A phenylalanine in a loop of the target sits at one end of this binding site, beside a tyrosine and a leucine. From there the site runs across a stretch of short helices, bearing histidines and charged residues, to a second loop with a pair of glycines. The target is the ATP-dependent DNA helicase sgs1 of Puccinia graminis f. sp. tritici, possibly just one domain of it, and the binder is a 72-residue minibinder with two helices joined by a loop.

Target sequence: MQCEVLSVQLQESFNQLFAQTYTKQTLFGPDDLFQKHHIDSIIGNLDGCTTLAQLRKLIGGQTIPGQLEGLLETVIAFREGPLAEDTRLEMEREKSEKEAALAKAQEEEDKQAHKHAVKIEAERLAKLQEEERRQIEMELRMKRKKVEDSWKAKQAAHMAMLVRLAGEDAEMRGVKSIHHGR

Starting binder: MKISKDEEKEFAKYLIEQLEILIPPLIFFIKDISKNPDDPDVNIESAKKTLENLIRLLVKALEMLIEVISKA

In silico complex, binder last:
């Protein structure tokens, strides 16, 4: 609607320049040199179209001397009109809404990233605690085995001593009295 | 309808004038886009479309001229 007004104004501006530049009949028209995609690029980036350099970047260059100057004058005249004020306010509202939506999405993404980081850290700590517990259990098992082995060794030594003493007693008496059953 | 030899010469002259008219905007456009050859903000797609269209117009005019010359 407001963009349609600017579109017509841009076309009329270029058509006038074309007619001034080419006074003879040509095989081509103004719409061959300044096309709809050029107009769409200007309208879609109206806020960023304030200098000749910016306009040149938007349409990719110019084909006729004075093209950029005439088009920029048209954009500036449109921007300073009452229709442009309504368009500017609408664009500012849309920009603010998009910025708020992006901020909310970023905040939610940050919350999810934080929750994930907390979960990973908790899992890391749980693994470390499990490893520590396993080490303690291994150490305790090793200590029990040492005690058990030591106790078994003392029992074996005691039994060996009892067998030796019984054999020695039998030799002193000259009789194998330890075999009498008992 | 057949065209007289005089009419063929005038049409070829007209086509030559059209080529002379088309070349300056092509050269001007090429010079204009060459001022900032590596500018990342340039609408390259728009520049390609403009160049392609200028080339299309030039080729069309050349094809018409070649046809006139080959029949003379």
């Amino acid at each position: 609607m407001q963009c349609e007004v600017l579109s017509v104004q841009l076309q009329e501006s270029f058509n006038q320049l074309f007619a001034q530049t080419y006074t003879k009949q040509t095989l081509f028209g103004p719409d061959d040199l300044f096309q709809k995609h050029h107009i769409d690029s200007i309208i879609g980036n109206l806020d960023g179209c304030t200098t000749l350099a910016q306009l040149r970047k938007l349409i990719g260059g110019q084909t006729i001397p004075g093209q950029l100057e005439g088009l920029l004058e048209t954009v500036i005249a449109f921007r300073e009109g009452p229709l442009a004020e309504d368009t500017r306010l609408e664009m500012e509202r849309e920009k603010s809404e998009k910025e708020a939506a992006l901020a909310k999405a970023q905040e939610e993404e940050d919350k999810q990233a934080h929750k994930h980081a907390v979960k990973i850290e908790a899992e890391r700590l749980a693994k470390l605690q499990e490893e520590e517990r396993r080490q303690i259990e291994m150490e305790l098992r090793m200590k029990r085995k040492k005690v058990e082995d030591s106790w078994k060794a003392k029992q074996a030594a005691h039994m060996a001593m009892l067998v030796r003493l019984a054999g020695e007693d039998a030799e002193m008496r000259g009789v194998k009295s330890i075999h009498h059953g008992r | 309808m057949k065209i007289s030899k005089d009419e063929e010469k005038e049409f070829a002259k007209y086509l030559i004038e059209q080529l002379e008219i088309l070349i300056p905007p092509l050269i001007f456009f090429i010079k204009d886009i060459s001022k900032n050859p590596d500018d990342p903000d340039v609408n390259i797609e728009s520049a390609k479309k403009t160049l392609e269209n200028l080339i299309r117009l030039l080729v069309k005019a050349l094809e018409m001229l070649i046809e006139v010359i080959s029949k003379a």

Every structure and binding outcome here is computed, and none has been measured. Each variant is compared with the parent, the best design up to that point, and mutations always refer to the binder.

At the start, the binder's first helix lies along the target loop holding L27 and F28 and reaches the target's G60 to P65 loop. The binder's own loop meets target K57, and its second helix passes target H37, H38 and D32.

## Variant 1: A61V

Binder A61, in the second helix, only grazes target L27. With valine in its place, predicted binding is improved, and A61V is carried forward.

V61 makes the same marginal contact, so the contacts do not explain the gain. A somewhat larger nonpolar side chain may fit better beside the leucine or against the binder's other helix.

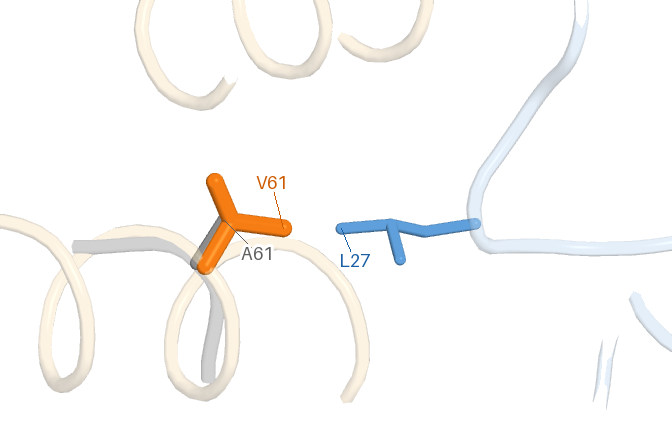
A61V beside target L27, with the old side chain in gray, the new one in orange and target residues in blue. Throughout, dashed lines are the polar contacts of just the one model drawn; only those that persist from model to model count as bonds in the text.

## Variant 2: L54R

Binder L54, also in the second helix, has only faint contact with target L33 and T63. Predicted binding is sharply reduced by the arginine, and the parent is kept.

The variant cannot be placed on the target with confidence, so there are no new contacts to read. A likely cause is that a long, charged side chain is forced into a largely nonpolar space, upsetting the interface or the packing of the binder's helices. A residue can matter even when it makes little direct contact.

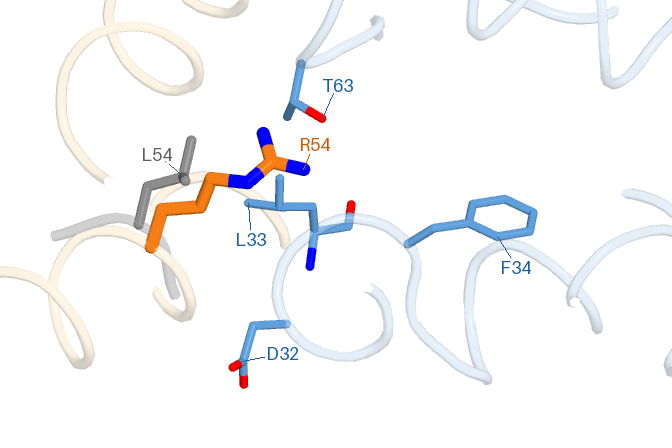
L54R laid onto the parent's pose, with target D32, L33, F34 and T63.

## Variant 3: F11M/D39E/K71E

Binder F11, in the first helix, and K71, near the C-terminus, have no consistent contact with the target. D39, in the connecting loop, rests against target K57 and forms a salt bridge with it. The three mutations together leave predicted binding essentially unchanged, and none is kept.

M11 and E71 also make no lasting contact, while E39 gives up K57 and just brushes target A53. The salt bridge therefore seems dispensable, as solvent-exposed ion pairs often are, although the other mutations could be masking a cost.

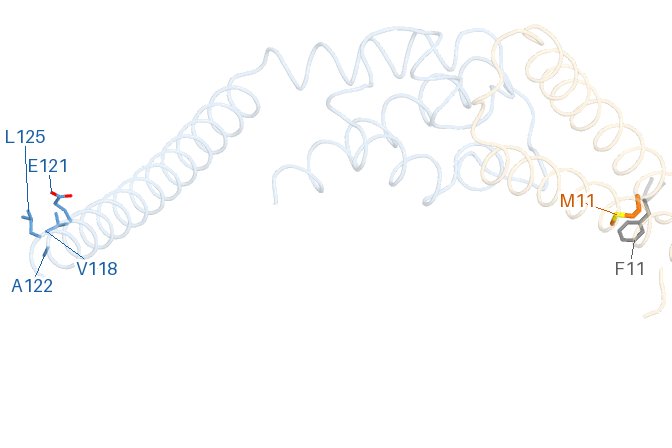
F11M, with target V118, E121, A122 and L125.

## Variant 4: S46N

Binder S46, early in the second helix, lies against target I59 and hydrogen bonds to its backbone. Asparagine here improves predicted binding, and S46N joins the parent.

N46 hydrogen bonds to target H37 and S41 and to the backbone of L58, while packing against H38 and I59. Its amide reaches farther than a serine hydroxyl and offers both donor and acceptor groups, which probably lets it link these two segments of the target. The gain comes despite lost packing of binder F29 on target Q62 and of binder N53 on target Q35.

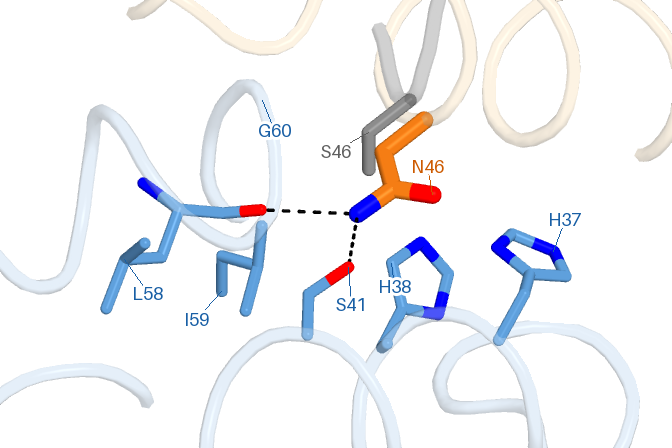
S46N among target H37, H38, S41, L58, I59 and G60.

## Variant 5: N53T

Binder N53, midway along the second helix, now barely reaches target D32 and Q35. Predicted binding is unchanged with threonine, so the parent stays.

T53 packs against target D32 and hydrogen bonds to Q35, and elsewhere binder F11 comes to rest on target L125. These additions bring no net benefit, perhaps because a hydrogen bond at an exposed site largely replaces one to water.

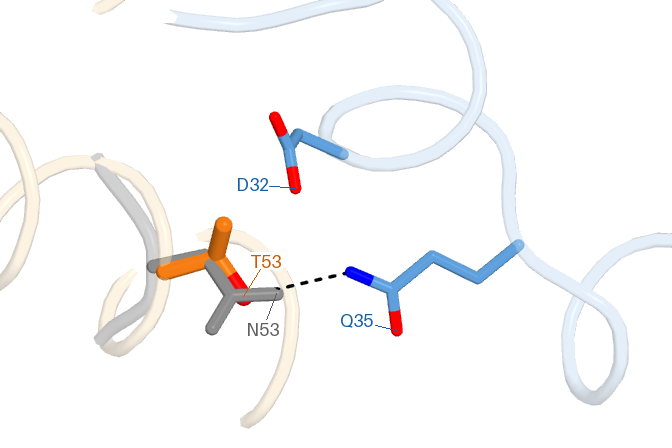
N53T next to target D32 and Q35.

## Variant 6: P25I/A47S

Binder P25, within the first helix, packs against target T63, and A47, in the second, sits on target G60. Predicted binding is improved for the pair, and both mutations are carried forward.

I25 keeps T63 and also reaches target Y22, F28 and L33, a cluster well suited to a branched nonpolar side chain. Replacing proline also restores a backbone NH to the helix. S47 stays on G60 and adds a hydrogen bond to its backbone, while binder I21 loses touch with target T26. Either mutation could account for the gain, and this variant does not separate them.

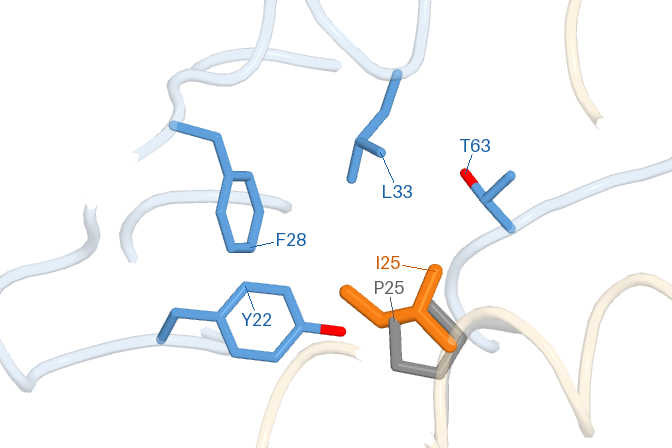
P25I with target Y22, F28, L33 and T63.

## Variant 7: I44M

Binder I44, at the start of the second helix, makes no lasting contact with the target. Methionine leaves predicted binding about where it was and is not adopted.

M44 does not engage the target either, which fits the neutral result. Farther away, binder Y14 gains packing on target Q25 and a hydrogen bond to the L27 backbone, without an evident payoff.

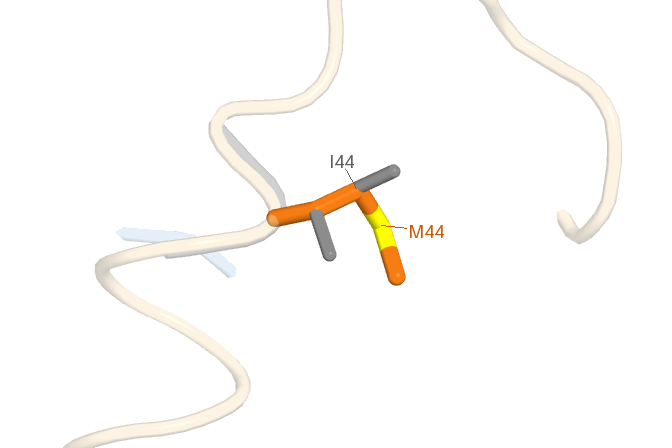
I44M, with no target residue near enough to be drawn.

## Variant 8: Q18R/I21A/K71E

In the first helix, binder Q18 packs against target T26 and L27 and hydrogen bonds to the backbones of Q25 and L27. Binder I21 lies on target Y22 and F28, and K71 now skims target A122 and L125. This combination reduces predicted binding, and the parent is retained.

R18 keeps the packing and the bond to Q25 but loses the bond to L27. A21 still meets both aromatic rings, though with only a methyl group, and E71 has no stable contact. K71E was part of an earlier neutral variant, so the lost backbone bond and thinner nonpolar packing are the likelier causes, but neither is isolated.

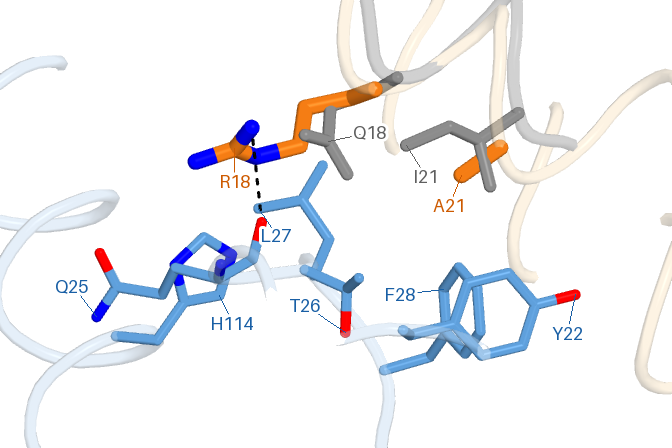
Q18R and I21A, with target Y22, Q25, T26, L27, F28 and H114.

## Variant 9: V61I

Binder V61 is in slight contact with target L27. On going to isoleucine, predicted binding is unchanged, and valine stays.

I61 likewise only grazes L27, and the binder shifts its pose on the target. Whatever valine offers over alanine, a further carbon appears to add nothing.

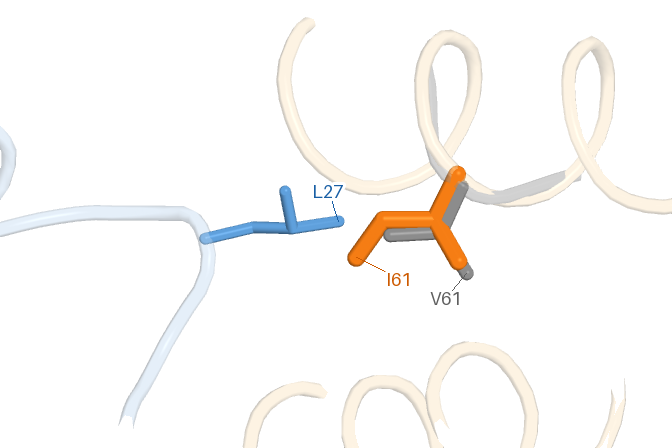
V61I beside target L27.

## Variant 10: P24G/N36I/V68T

Binder P24 is in the first helix, N36 in the connecting loop and V68 late in the second helix, and none has a persistent target contact. Together the mutations improve predicted binding, and all three enter the parent.

Only I36 reaches the target, packing against R56 and G60. Nearby, binder K35 settles on target R56 and binder V42 on target K57, while D39 stops packing on K57. The hydrogen bond to the target Q25 backbone passes from binder Q18 to Y14.

Nonpolar packing along the aliphatic stems of the target's arginine and lysine is a plausible source of the gain. G24 and T68 could also act through the binder's shape, so I36 cannot take sole credit.

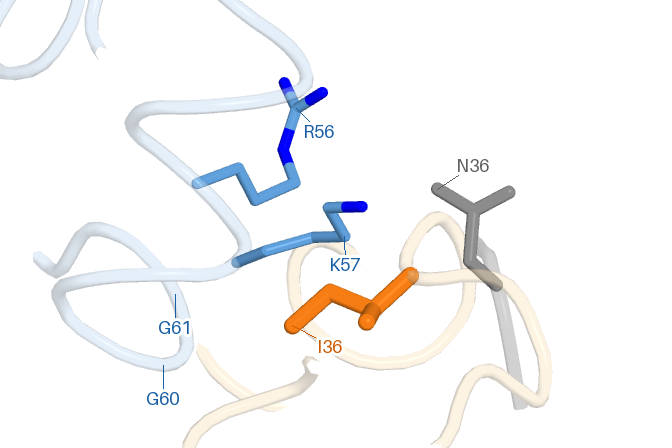
N36I with target R56, K57, G60 and G61.

## Variant 11: P37V

Binder P37, in the loop, rests against target K57. Predicted binding holds level with valine, and the parent remains.

V37 has no regular target contact. Binder V42 also leaves K57, while D39 packs against it again. The loop seems able to meet this lysine in several roughly equivalent ways.

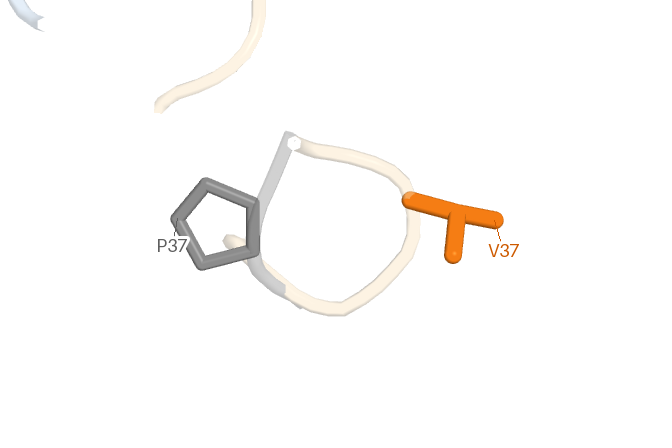
P37V, with no target residue within drawing distance.

## Variant 12: N53T

In the current parent, binder N53 hydrogen bonds to the backbone of target D32. Threonine once more leaves predicted binding unchanged and is not kept.

T53 trades that bond for packing on target D32 and a hydrogen bond to Q35, and binder I25 loses contact with target L33. The same result in two backgrounds suggests that either small polar residue serves here.

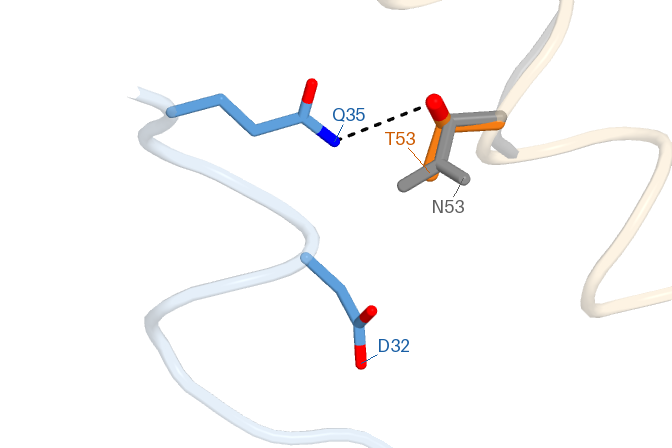
N53T alongside target D32 and Q35.

## Variant 13: Q18A/L22F/D32K

All three positions are in the first helix. Binder Q18 packs on target T26 and L27 and bonds to the L27 backbone, and L22 lies against target F28. Binder D32 packs on target R56 and Q62, forming a salt bridge with R56 and hydrogen bonds to the side chain and backbone of Q62. Predicted binding is greatly reduced, and the parent stands.

No reliable pose emerges. D32K is a strong suspect, since it puts a positive charge beside target R56 and removes the carboxylate that accepts the hydrogen bonds. However, A18 cannot make a side-chain hydrogen bond and F22 may crowd target F28, so the loss may be shared.

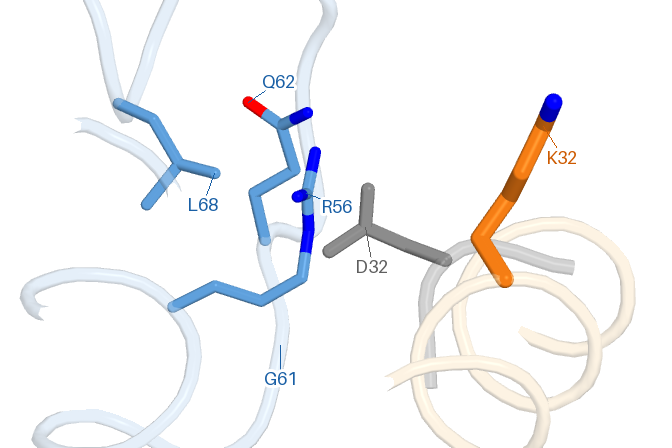
D32K laid onto the parent's pose, with target R56, G61, Q62 and L68.

## Variant 14: Q18N/D38G

Binder Q18 lies on target T26 and L27 and bonds to the L27 backbone, whereas loop residue D38 has no lasting contact. Predicted binding is about the same after both mutations, and neither is adopted.

The shorter N18 lets go of T26 but keeps the L27 packing and backbone bond, which may be the more important part of the job. G38 stays clear of the target, though contacts around it change. Binder D39 packs on target K57 and N43 bonds to the target L58 backbone, while binder K35 and I36 lose packing on target R56 and G60, respectively.

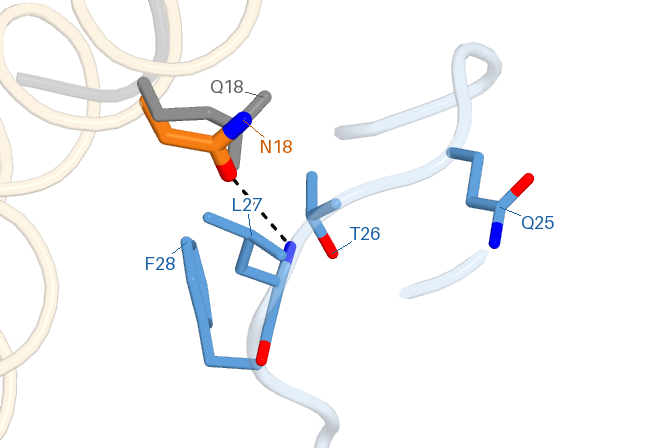
Q18N with target Q25, T26, L27 and F28.

## Variant 15: Q18N/N53T/L57K

Binder Q18 contacts target T26 and L27 as before, and N53 bonds to the backbone of target D32. Binder L57, in the second helix, packs against target F28 and D32. The triple mutation leaves predicted binding unchanged, so the parent is kept.

N18 again holds the L27 backbone, T53 packs on target D32, and binder Y14 loses its bond to the target Q25 backbone. Binder K57 leaves target F28 but forms a salt bridge with target D32. The ion pair may offset the lost nonpolar contact, though the accompanying mutations make that uncertain.

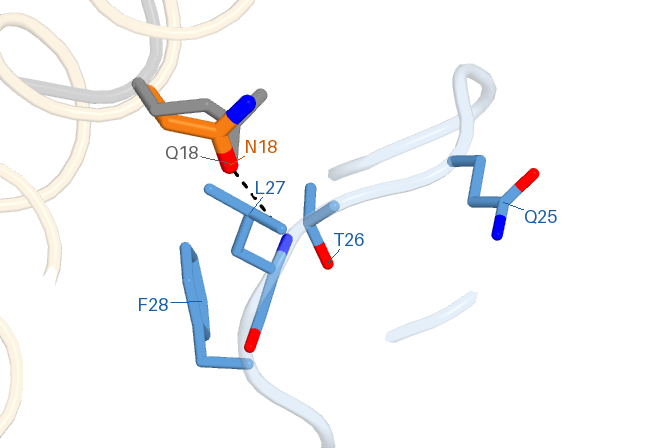
Q18N near target Q25, T26, L27 and F28.

## The best design

The best design is variant 10, carrying P24G/P25I/N36I/S46N/A47S/A61V/V68T. Its predicted binding is greatly improved over the start, and its interface is modelled with confidence.

Final binder: MKISKDEEKEFAKYLIEQLEILIGILIFFIKDISKIPDDPDVNIENSKKTLENLIRLLVKVLEMLIETISKA

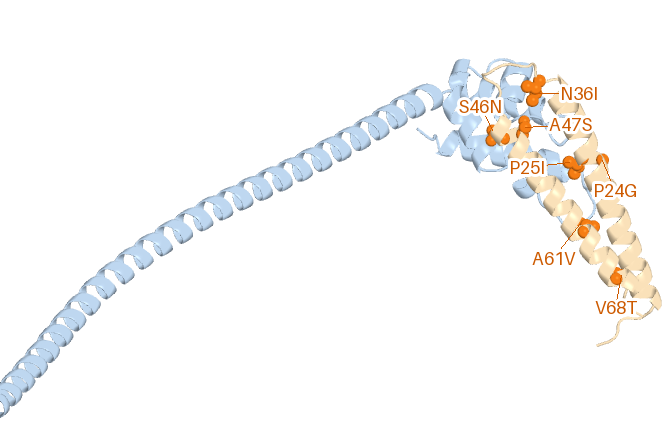
The whole final complex, with the target in pale blue, the binder in pale orange and the side chains that differ from the start as orange spheres.

## What this target wants

The predictions favor nonpolar coverage of target Y22, F28 and L33, supplied by binder I21, L22 and I25. Binder F28 and F29 lie along the target's G61 to P65 stretch, though neither was varied. Valine or isoleucine suits binder position 61, and isoleucine at 36, against target R56 and G60, belongs to an improved combination.

Among polar residues, the clearest preference is for asparagine at binder position 46, linking target H37 and S41 with the L58 backbone. The favored designs also keep an amide at 18 for the target L27 backbone, a serine at 47 for the target G60 backbone, and an aspartate at 32 facing target R56 and Q62. Binder positions 37, 44 and 53 tolerate the substitutions tried, as do 38, 39 and 57 in combinations.

The predictions argue most directly against arginine at binder position 54. With less certainty, because these mutations came in groups, they also disfavor a positive charge at 32, arginine or alanine at 18, alanine at 21 and phenylalanine at 22.